The target is a PqqD family protein from Sinomonas: MMPIWRRSGLVAEVLGDGGESVALLNLRANRPIVLKGSAMVIWSLVDGVRTDGDILAELRDEYGTEAPPDLEAQLAAFLGQLAEQGLVEAVPAETVEPEAAR

The starting binder is a nanobody, numbered sequentially along its chain: QVQLQESGGGLVQAGDSLRLSCAASGRTINTIVLGWFRQAPGKEREFVAGITWFAGRTHYADFVKGRFTISRDNVKNTVYLQMNSLKPEDTAVYYCAAGRSIRRRGSPDNYQYWGQGTQVTVSS

Backbone model:
Amino acid sequence: MMPIWRRSGLVAEVLGDGGESVALLNLRANRPIVLKGSAMVIWSLVDGVRTDGDILAELRDEYGTEAPPDLEAQLAAFLGQLAEQGLVEAVPAETVEPEAAR
Amino acid sequence: QVQLQESGGGLVQAGDSLRLSCAASGRTINTIVLGWFRQAPGKEREFVAGITWFAGRTHYADFVKGRFTISRDNVKNTVYLQMNSLKPEDTAVYYCAAGRSIRRRGSPDNYQYWGQGTQVTVSS
Repeated sequence: MMPIWRRSGLVAEVLGDGGESVALLNLRANRPIVLKGSAMVIWSLVDGVRTDGDILAELRDEYGTEAPPDLEAQLAAFLGQLAEQGLVEAVPAETVEPEAAR
Repeated sequence: QVQLQESGGGLVQAGDSLRLSCAASGRTINTIVLGWFRQAPGKEREFVAGITWFAGRTHYADFVKGRFTISRDNVKNTVYLQMNSLKPEDTAVYYCAAGRSIRRRGSPDNYQYWGQGTQVTVSS
């Protein structure tokens, strides 16, 4: 089962200086977090139509030969952490009619 | 919305160099890859080079063969295409574009935002 990942509808985002970071705040929580580097790339790829497998494939192409061997596990752990913070949510693909690709 | 503006095109002789710039503004957090494409008269747009917006990883079409180099200045939100050893077949309008898939970086359909283009003309 490869769930679709989407951003919570209650998250504010602000780009940091030079676009090198993004601050995220769940509007129902008072705990902002700051993402940098590949964490920002993962956040950018969470779009409500990509599964975790789709996100992984994009990351593999970005890293190319530099991809860590445990990239899949790292991605899963990171998405879980964002979900725990209320920033993203997993939706089973078979229970939701897909939105048109944008 | 992302706005893209190319600059640096012109008329040069074969063997010369040019540097193109693409200044990006607006909501760049959703940009995954910035690509350079070119379109010669009567041809379809073709991928030249791409750079991932946040990680700075570079990708090139095979015809580039080390003649072109893409780079990024995060402070200026600007991406550059350094073109060396220019040939008459490099004559085209060059476009920068912003898209959301690294895997599909070579396809124009991947790109939601485009600049207006800058003409590069290489005479023999």

Every structure and outcome here is computed, so "better" and "worse" reflect predictions about the interface and not measured affinities.

## Positions 53 and 55

What happens with arginine in place of Trp53 and leucine in place of Ala55, both in the binder's CDR2? The design scores far below the starting baseline and is dropped. Trp53 has no consistent target contact, while Ala55 rests against the target's Glu62. The model cannot place the edited binder reliably, so no new contacts explain the result. Trp53 may support the loop's shape, but either edit could be responsible.

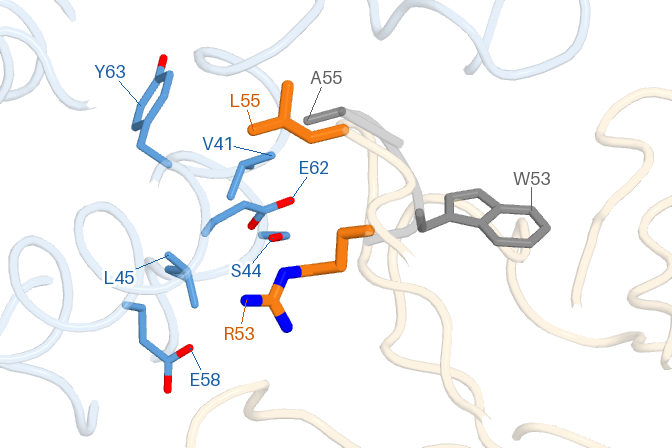
Arg53 and Leu55 are shown with the target's Val41, Ser44 and Glu62, with old side chains gray, new ones orange and target residues blue. These views use one predicted model apiece and draw its polar contacts as dashes; the description keeps to bonds found in a majority of the models.

## Positions 54 and 102

How does the binder fare with tryptophan in place of Phe54 in CDR2 and tyrosine in place of Ile102 in CDR3? Predicted affinity rises, and this design becomes the baseline. Trp54 keeps phenylalanine's contact with the target's Met40 and Val41 and adds a hydrogen bond to Ser44, which its ring NH makes possible. Tyr102, like isoleucine, lies against the target's Asp61 and Glu62 and bonds to Glu58 through its backbone. The added bond may help, though neither edit is tested alone.

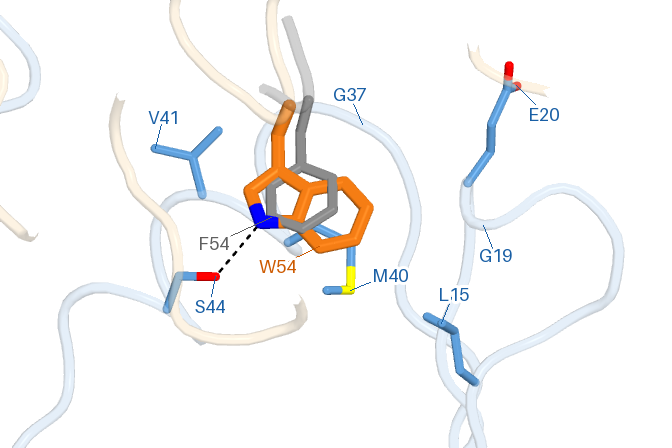
Tryptophan in place of Phe54 is shown with the target's Met40, Val41 and Ser44.

## Positions 30 and 101

What about valine in place of Asn30 in CDR1 and tyrosine in place of Ser101 in CDR3? By the model, this design is much less likely to bind, and the baseline stays. Asn30 hydrogen-bonds to the target's Arg7, and Ser101 to its Glu58. Valine's side chain cannot form such a bond, and tyrosine holds its hydroxyl much farther out than serine. With no dependable pose, the cause stays uncertain.

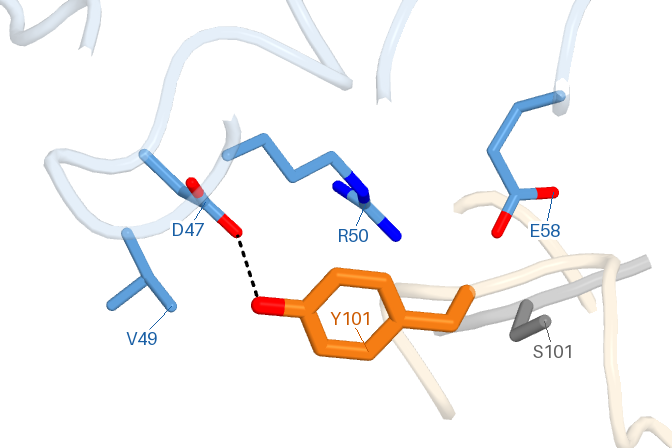
Tyrosine in place of Ser101 appears with the target's Asp47, Arg50 and Glu58.

## Positions 100 and 103

What follows from leucine in place of Arg100 and glycine in place of Arg103, both in CDR3? The pair is predicted to be harmful and is not kept. Leu100 retains a backbone hydrogen bond to the target's Arg50 but loses the salt bridge to Asp47 and the bond to Ser44's backbone. Arg103 lies along the target's Ala57, Glu58 and Asp61, pairing with Asp61's charge, whereas glycine only grazes that helix. This acidic surface probably favors long, positive side chains.

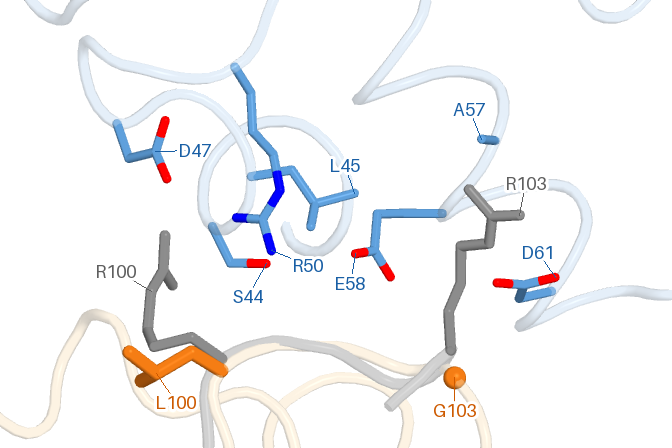
Leu100 and Gly103 are drawn with the target's Asp47, Arg50, Glu58 and Asp61.

## Positions 27 and 31

Where does CDR1 stand with lysine in place of Arg27 and leucine in place of Thr31? The design scores above the baseline and replaces it. Arg27 forms a salt bridge with the target's Glu13 but also sits near the positive Arg7. Lys27 has no lasting target contact, nor does either residue at 31. Elsewhere, the binder's Trp54 gains the target's Leu15 and Val22, while the binder's Asn30 loses its bond to Arg7. Relief of charge repulsion may contribute, but the contacts do not clearly explain the gain.

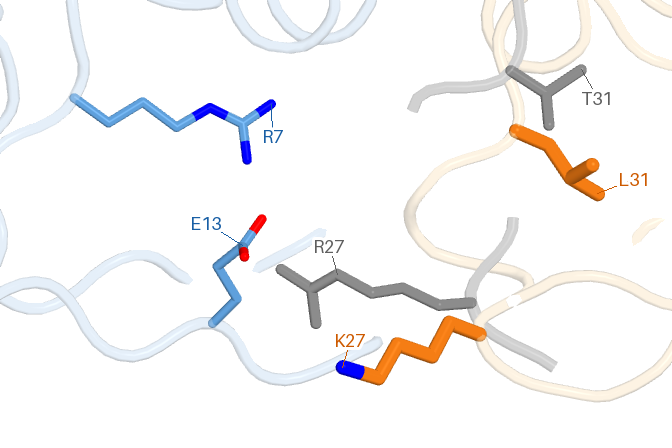
Lys27 and Leu31 are shown with the target's Arg7 and Glu13.

## Positions 100 and 105

What do glycine in place of Arg100 and phenylalanine in place of Arg105 do in CDR3? Predicted affinity falls, so neither is carried forward. Gly100 keeps the backbone bond to the target's Arg50 but has no side chain to pair with Asp47. Arg105 only brushes the target's Asp61, and Phe105 makes no consistent contact. The missing Asp47 salt bridge, also absent with Leu100, is the likelier cause.

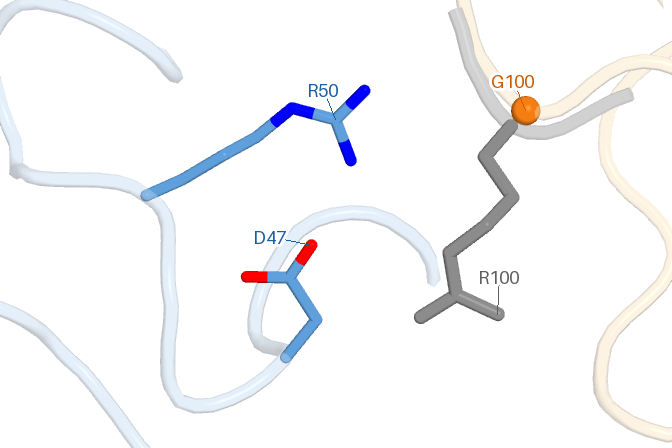
Glycine in place of Arg100 appears with the target's Asp47 and Arg50.

## Positions 52 and 54

How does CDR2 respond to arginine in place of Thr52 and serine in place of Trp54? The design scores far below the baseline and is set aside, with no reliable pose. Thr52 sits against the target's Glu62 and hydrogen-bonds to it, while Trp54 covers the target's Leu15, Glu20, Val22 and Met40. Serine is too small to cover that largely hydrophobic patch, and arginine may be too long for threonine's space despite its complementary charge.

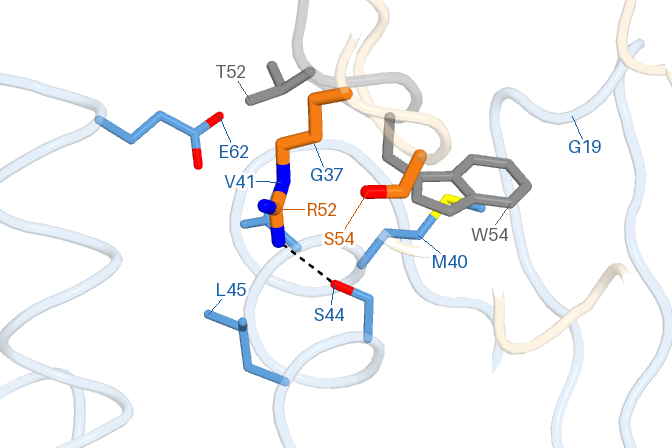
Arg52 and Ser54 are drawn with the target's Met40, Val41, Ser44 and Glu62.

## Positions 29 and 101

What comes of valine in place of Ile29 in CDR1 and aspartate in place of Ser101 in CDR3? The model rates this design less likely to bind, and the baseline holds. Ile29 reaches the target's Glu13, Leu15 and Val22, but the shorter valine reaches only Val22. Asp101 gains a salt bridge to the target's Arg50, yet trades serine's hydrogen bond to Glu58 for a like-charge encounter. Thinner packing and repulsion could each outweigh the new bridge.

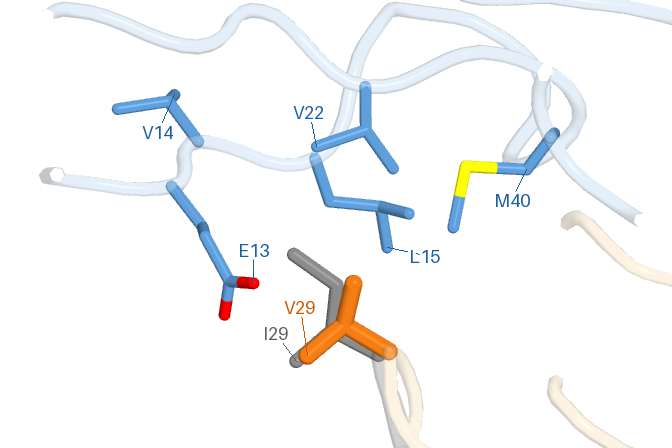
Valine in place of Ile29 is shown with the target's Glu13, Leu15 and Val22.

## Positions 54 and 100

What if the binder has leucine in place of Trp54 and glutamine in place of Arg100? Predicted affinity falls sharply, and both edits are discarded. The model finds no trustworthy arrangement of the pair. Leucine is hydrophobic but offers the target's Met40 patch less surface than tryptophan, and neutral glutamine cannot form a salt bridge with the target's Asp47. Both sites may be weakened at once.

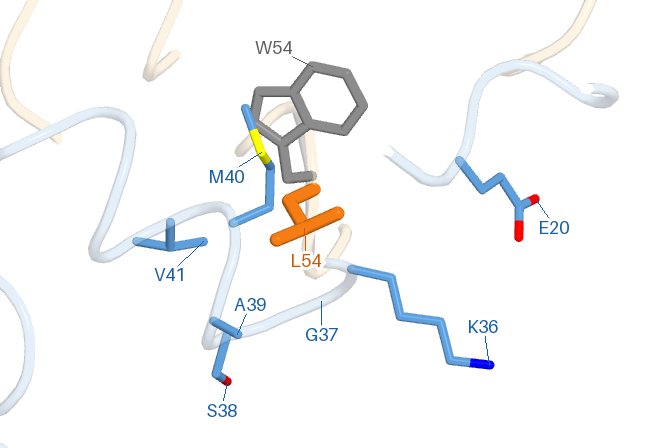
Leucine in place of Trp54 is laid onto the earlier design's pose, with the target's Glu20, Met40 and Val41.

## Positions 57 and 101

What is the effect of lysine in place of Arg57 in CDR2 and asparagine in place of Ser101 in CDR3? The design scores below the baseline and is not kept. Arg57 lies against the target's Glu62 and Tyr63 and forms a salt bridge with Glu66, whereas Lys57 only bonds to Glu62's backbone. Asn101 still touches the target's Glu58 but hydrogen-bonds to Arg50 instead, and the binder's Thr52 loses its bond to Glu62. Keeping the charge at 57 does not keep the contacts, perhaps because arginine's broad, flat tip matters.

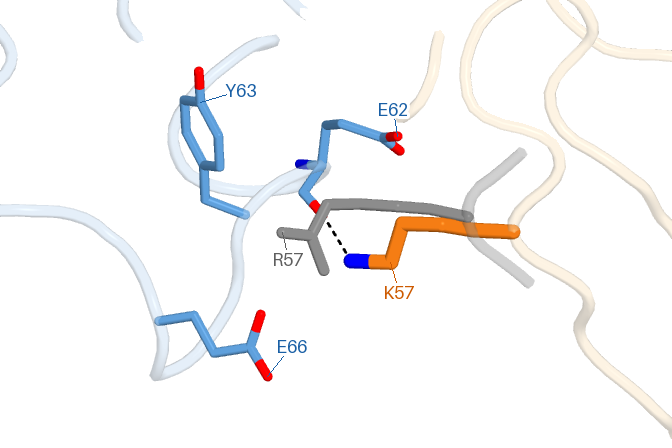
Lysine in place of Arg57 appears with the target's Glu62, Tyr63 and Glu66.

## Positions 52 and 103

How do glutamate in place of Thr52 and isoleucine in place of Arg103 turn out? They are predicted to be very harmful, and the baseline stands. No dependable pose emerges, so the reasons are inferred. Glu52 would put a negative charge where threonine bonds to the target's Glu62. Ile103 would swap a long, positive side chain for a short, branched one beside the target's Glu58 and Asp61.

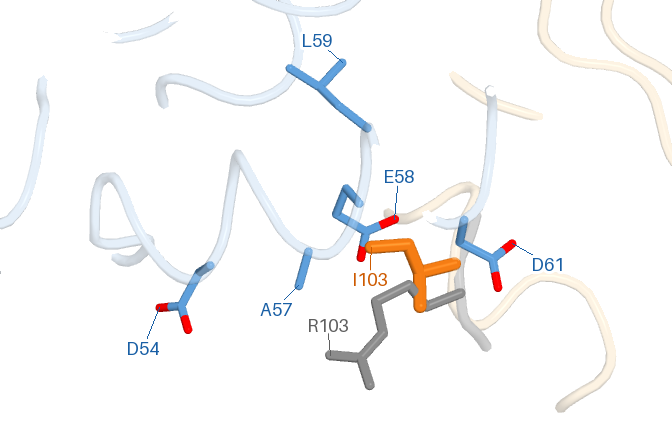
Isoleucine in place of Arg103 is laid onto the earlier design's pose, with the target's Ala57, Glu58 and Asp61.

## Positions 100 and 103 again

What does CDR3 make of tryptophan in place of Arg100 and tyrosine in place of Arg103? This design is far less likely to bind, by the model, which cannot settle on a pose, and it is dropped. Aromatic rings offer packing surface but no positive charge for the target's Asp47 or the helix bearing Glu58 and Asp61. Bulk apparently does not replace charge here, and may add crowding.

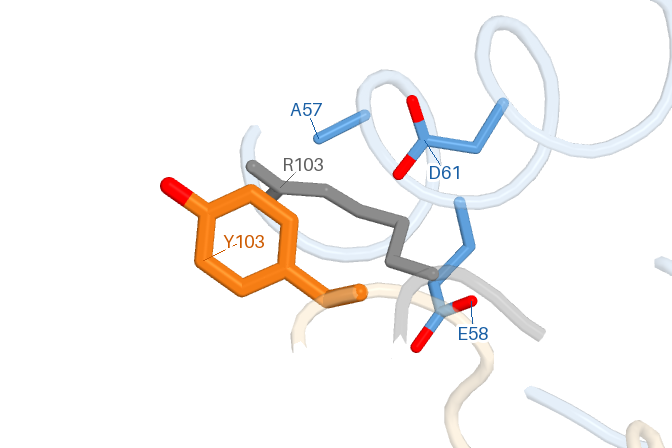
Tyrosine in place of Arg103 is drawn with the target's Ala57, Glu58 and Asp61.

## Positions 54 and 101

What results from combining leucine in place of Trp54 with tyrosine in place of Ser101? The design scores far below the baseline, which is retained. Again the binder cannot be placed with confidence. The edits shrink the side chain covering the target's Met40 patch and enlarge the one bonded to its Glu58. Each has appeared in an earlier poorly scoring pair, so neither can be singled out.

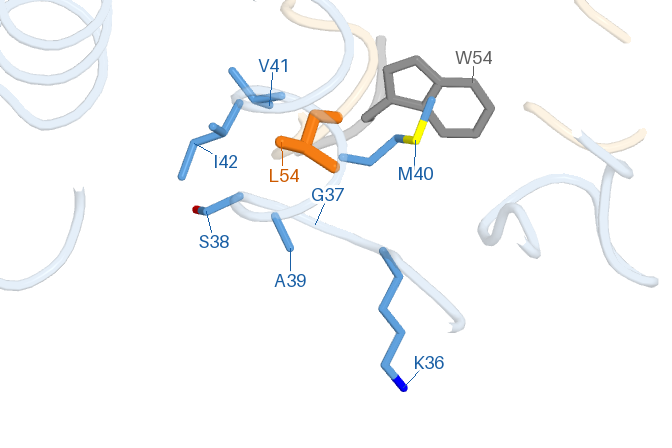
Leucine in place of Trp54 is laid onto the earlier design's pose, with the target's Gly37, Met40 and Val41.

## Positions 101 and 102

And what of tyrosine in place of Ser101 alongside tryptophan in place of Tyr102? The pair is predicted to be harmless but no real help, so the baseline is unchanged. Tyr101 gives up the bond to the target's Glu58 and leans on Arg50. Trp102 keeps the backbone bond to Glu58 and the contact with Glu62, and also touches Asp61. The pose shifts, which may be what makes room. Tyr101 can therefore be accommodated, and its earlier poor results probably depend on the accompanying edits.

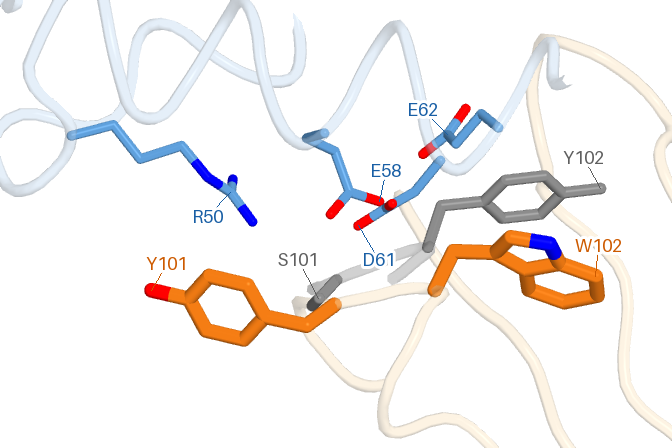
Tyr101 and Trp102 are shown with the target's Arg50, Glu58, Asp61 and Glu62.

## Positions 55 and 106

What happens with leucine in place of Ala55 in CDR2 and tyrosine in place of Gly106 in CDR3? Predicted affinity rises, making this the new baseline. Alanine only skims the target's Gly37, Val41 and Glu62, while leucine fits against them and Ser38. The binder's Ile29 also gains contact with the target's Met40, Trp43 and Ser44. Neither residue at 106 has a regular contact, so fuller packing at 55 is the likelier explanation, though an effect on CDR3's shape is possible. This also casts suspicion on Arg53 in the first design.

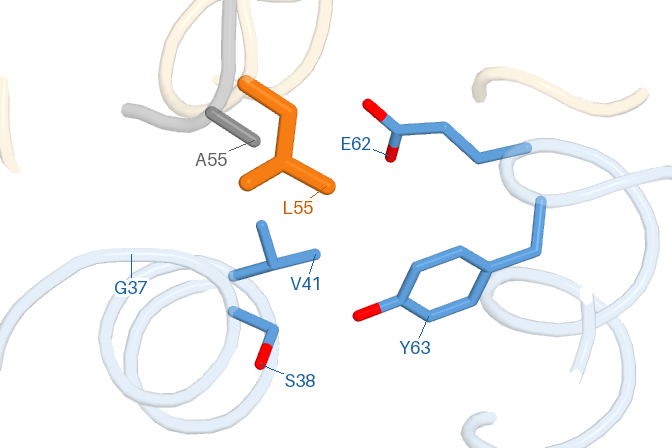
Leucine in place of Ala55 appears with the target's Gly37, Ser38, Val41 and Glu62.

## Positions 30 and 55

How does the binder do with leucine in place of Asn30 and lysine in place of Leu55? It scores far below the baseline, and the edits are not kept. Leu30 loses the hydrogen bond to the target's Arg7 and only grazes Ser44. Lys55 leaves the target's Gly37, Ser38 and Val41 for Glu62, Tyr63 and a salt bridge with Glu66. That bridge seems not to repay the lost packing, although Leu30 may share the blame.

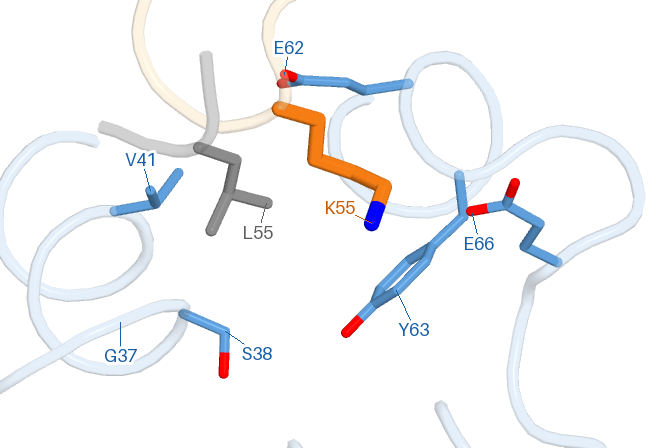
Lysine in place of Leu55 is drawn with the target's Val41, Glu62, Tyr63 and Glu66.

## The resulting binder

The best design carries Lys27, Leu31, Trp54, Leu55, Tyr102 and Tyr106, and scores far above the start, with a confidently predicted interface: QVQLQESGGGLVQAGDSLRLSCAASGKTINLIVLGWFRQAPGKEREFVAGITWWLGRTHYADFVKGRFTISRDNVKNTVYLQMNSLKPEDTAVYYCAAGRSYRRRYSPDNYQYWGQGTQVTVSS

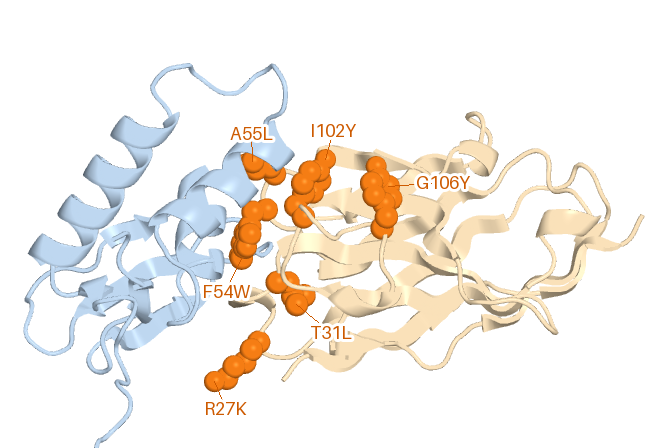
The whole final complex shows the target in pale blue, the binder in pale orange and side chains that differ from the start as orange spheres.

## What this target wants

The predictions favor hydrophobic cover over the target's Val22, Met40, Val41 and their neighbors. The binder supplies it with isoleucine at 29, leucine at 55 and a large aromatic at 54, where tryptophan can also bond to the target's Ser44.

Along the acidic surface, they favor arginine at binder positions 57, 100 and 103, facing the target's Glu66, Asp47 and Asp61 respectively. The small hydroxyl residues Thr52 and Ser101 suit the target's Glu62 and Glu58, and an aromatic fits at 102. The binder's Asn30 offers a hydrogen bond to the target's Arg7, although one improved design does without it.

Since every edit is tested in a pair, these preferences are inferences. The predictions argue against shrinking the binder's residues at 29 or 54, replacing the arginines at 57, 100 or 103, putting a charge at 52, 53 or 55, placing an acid beside the target's Glu58, or giving up close packing for a new salt bridge.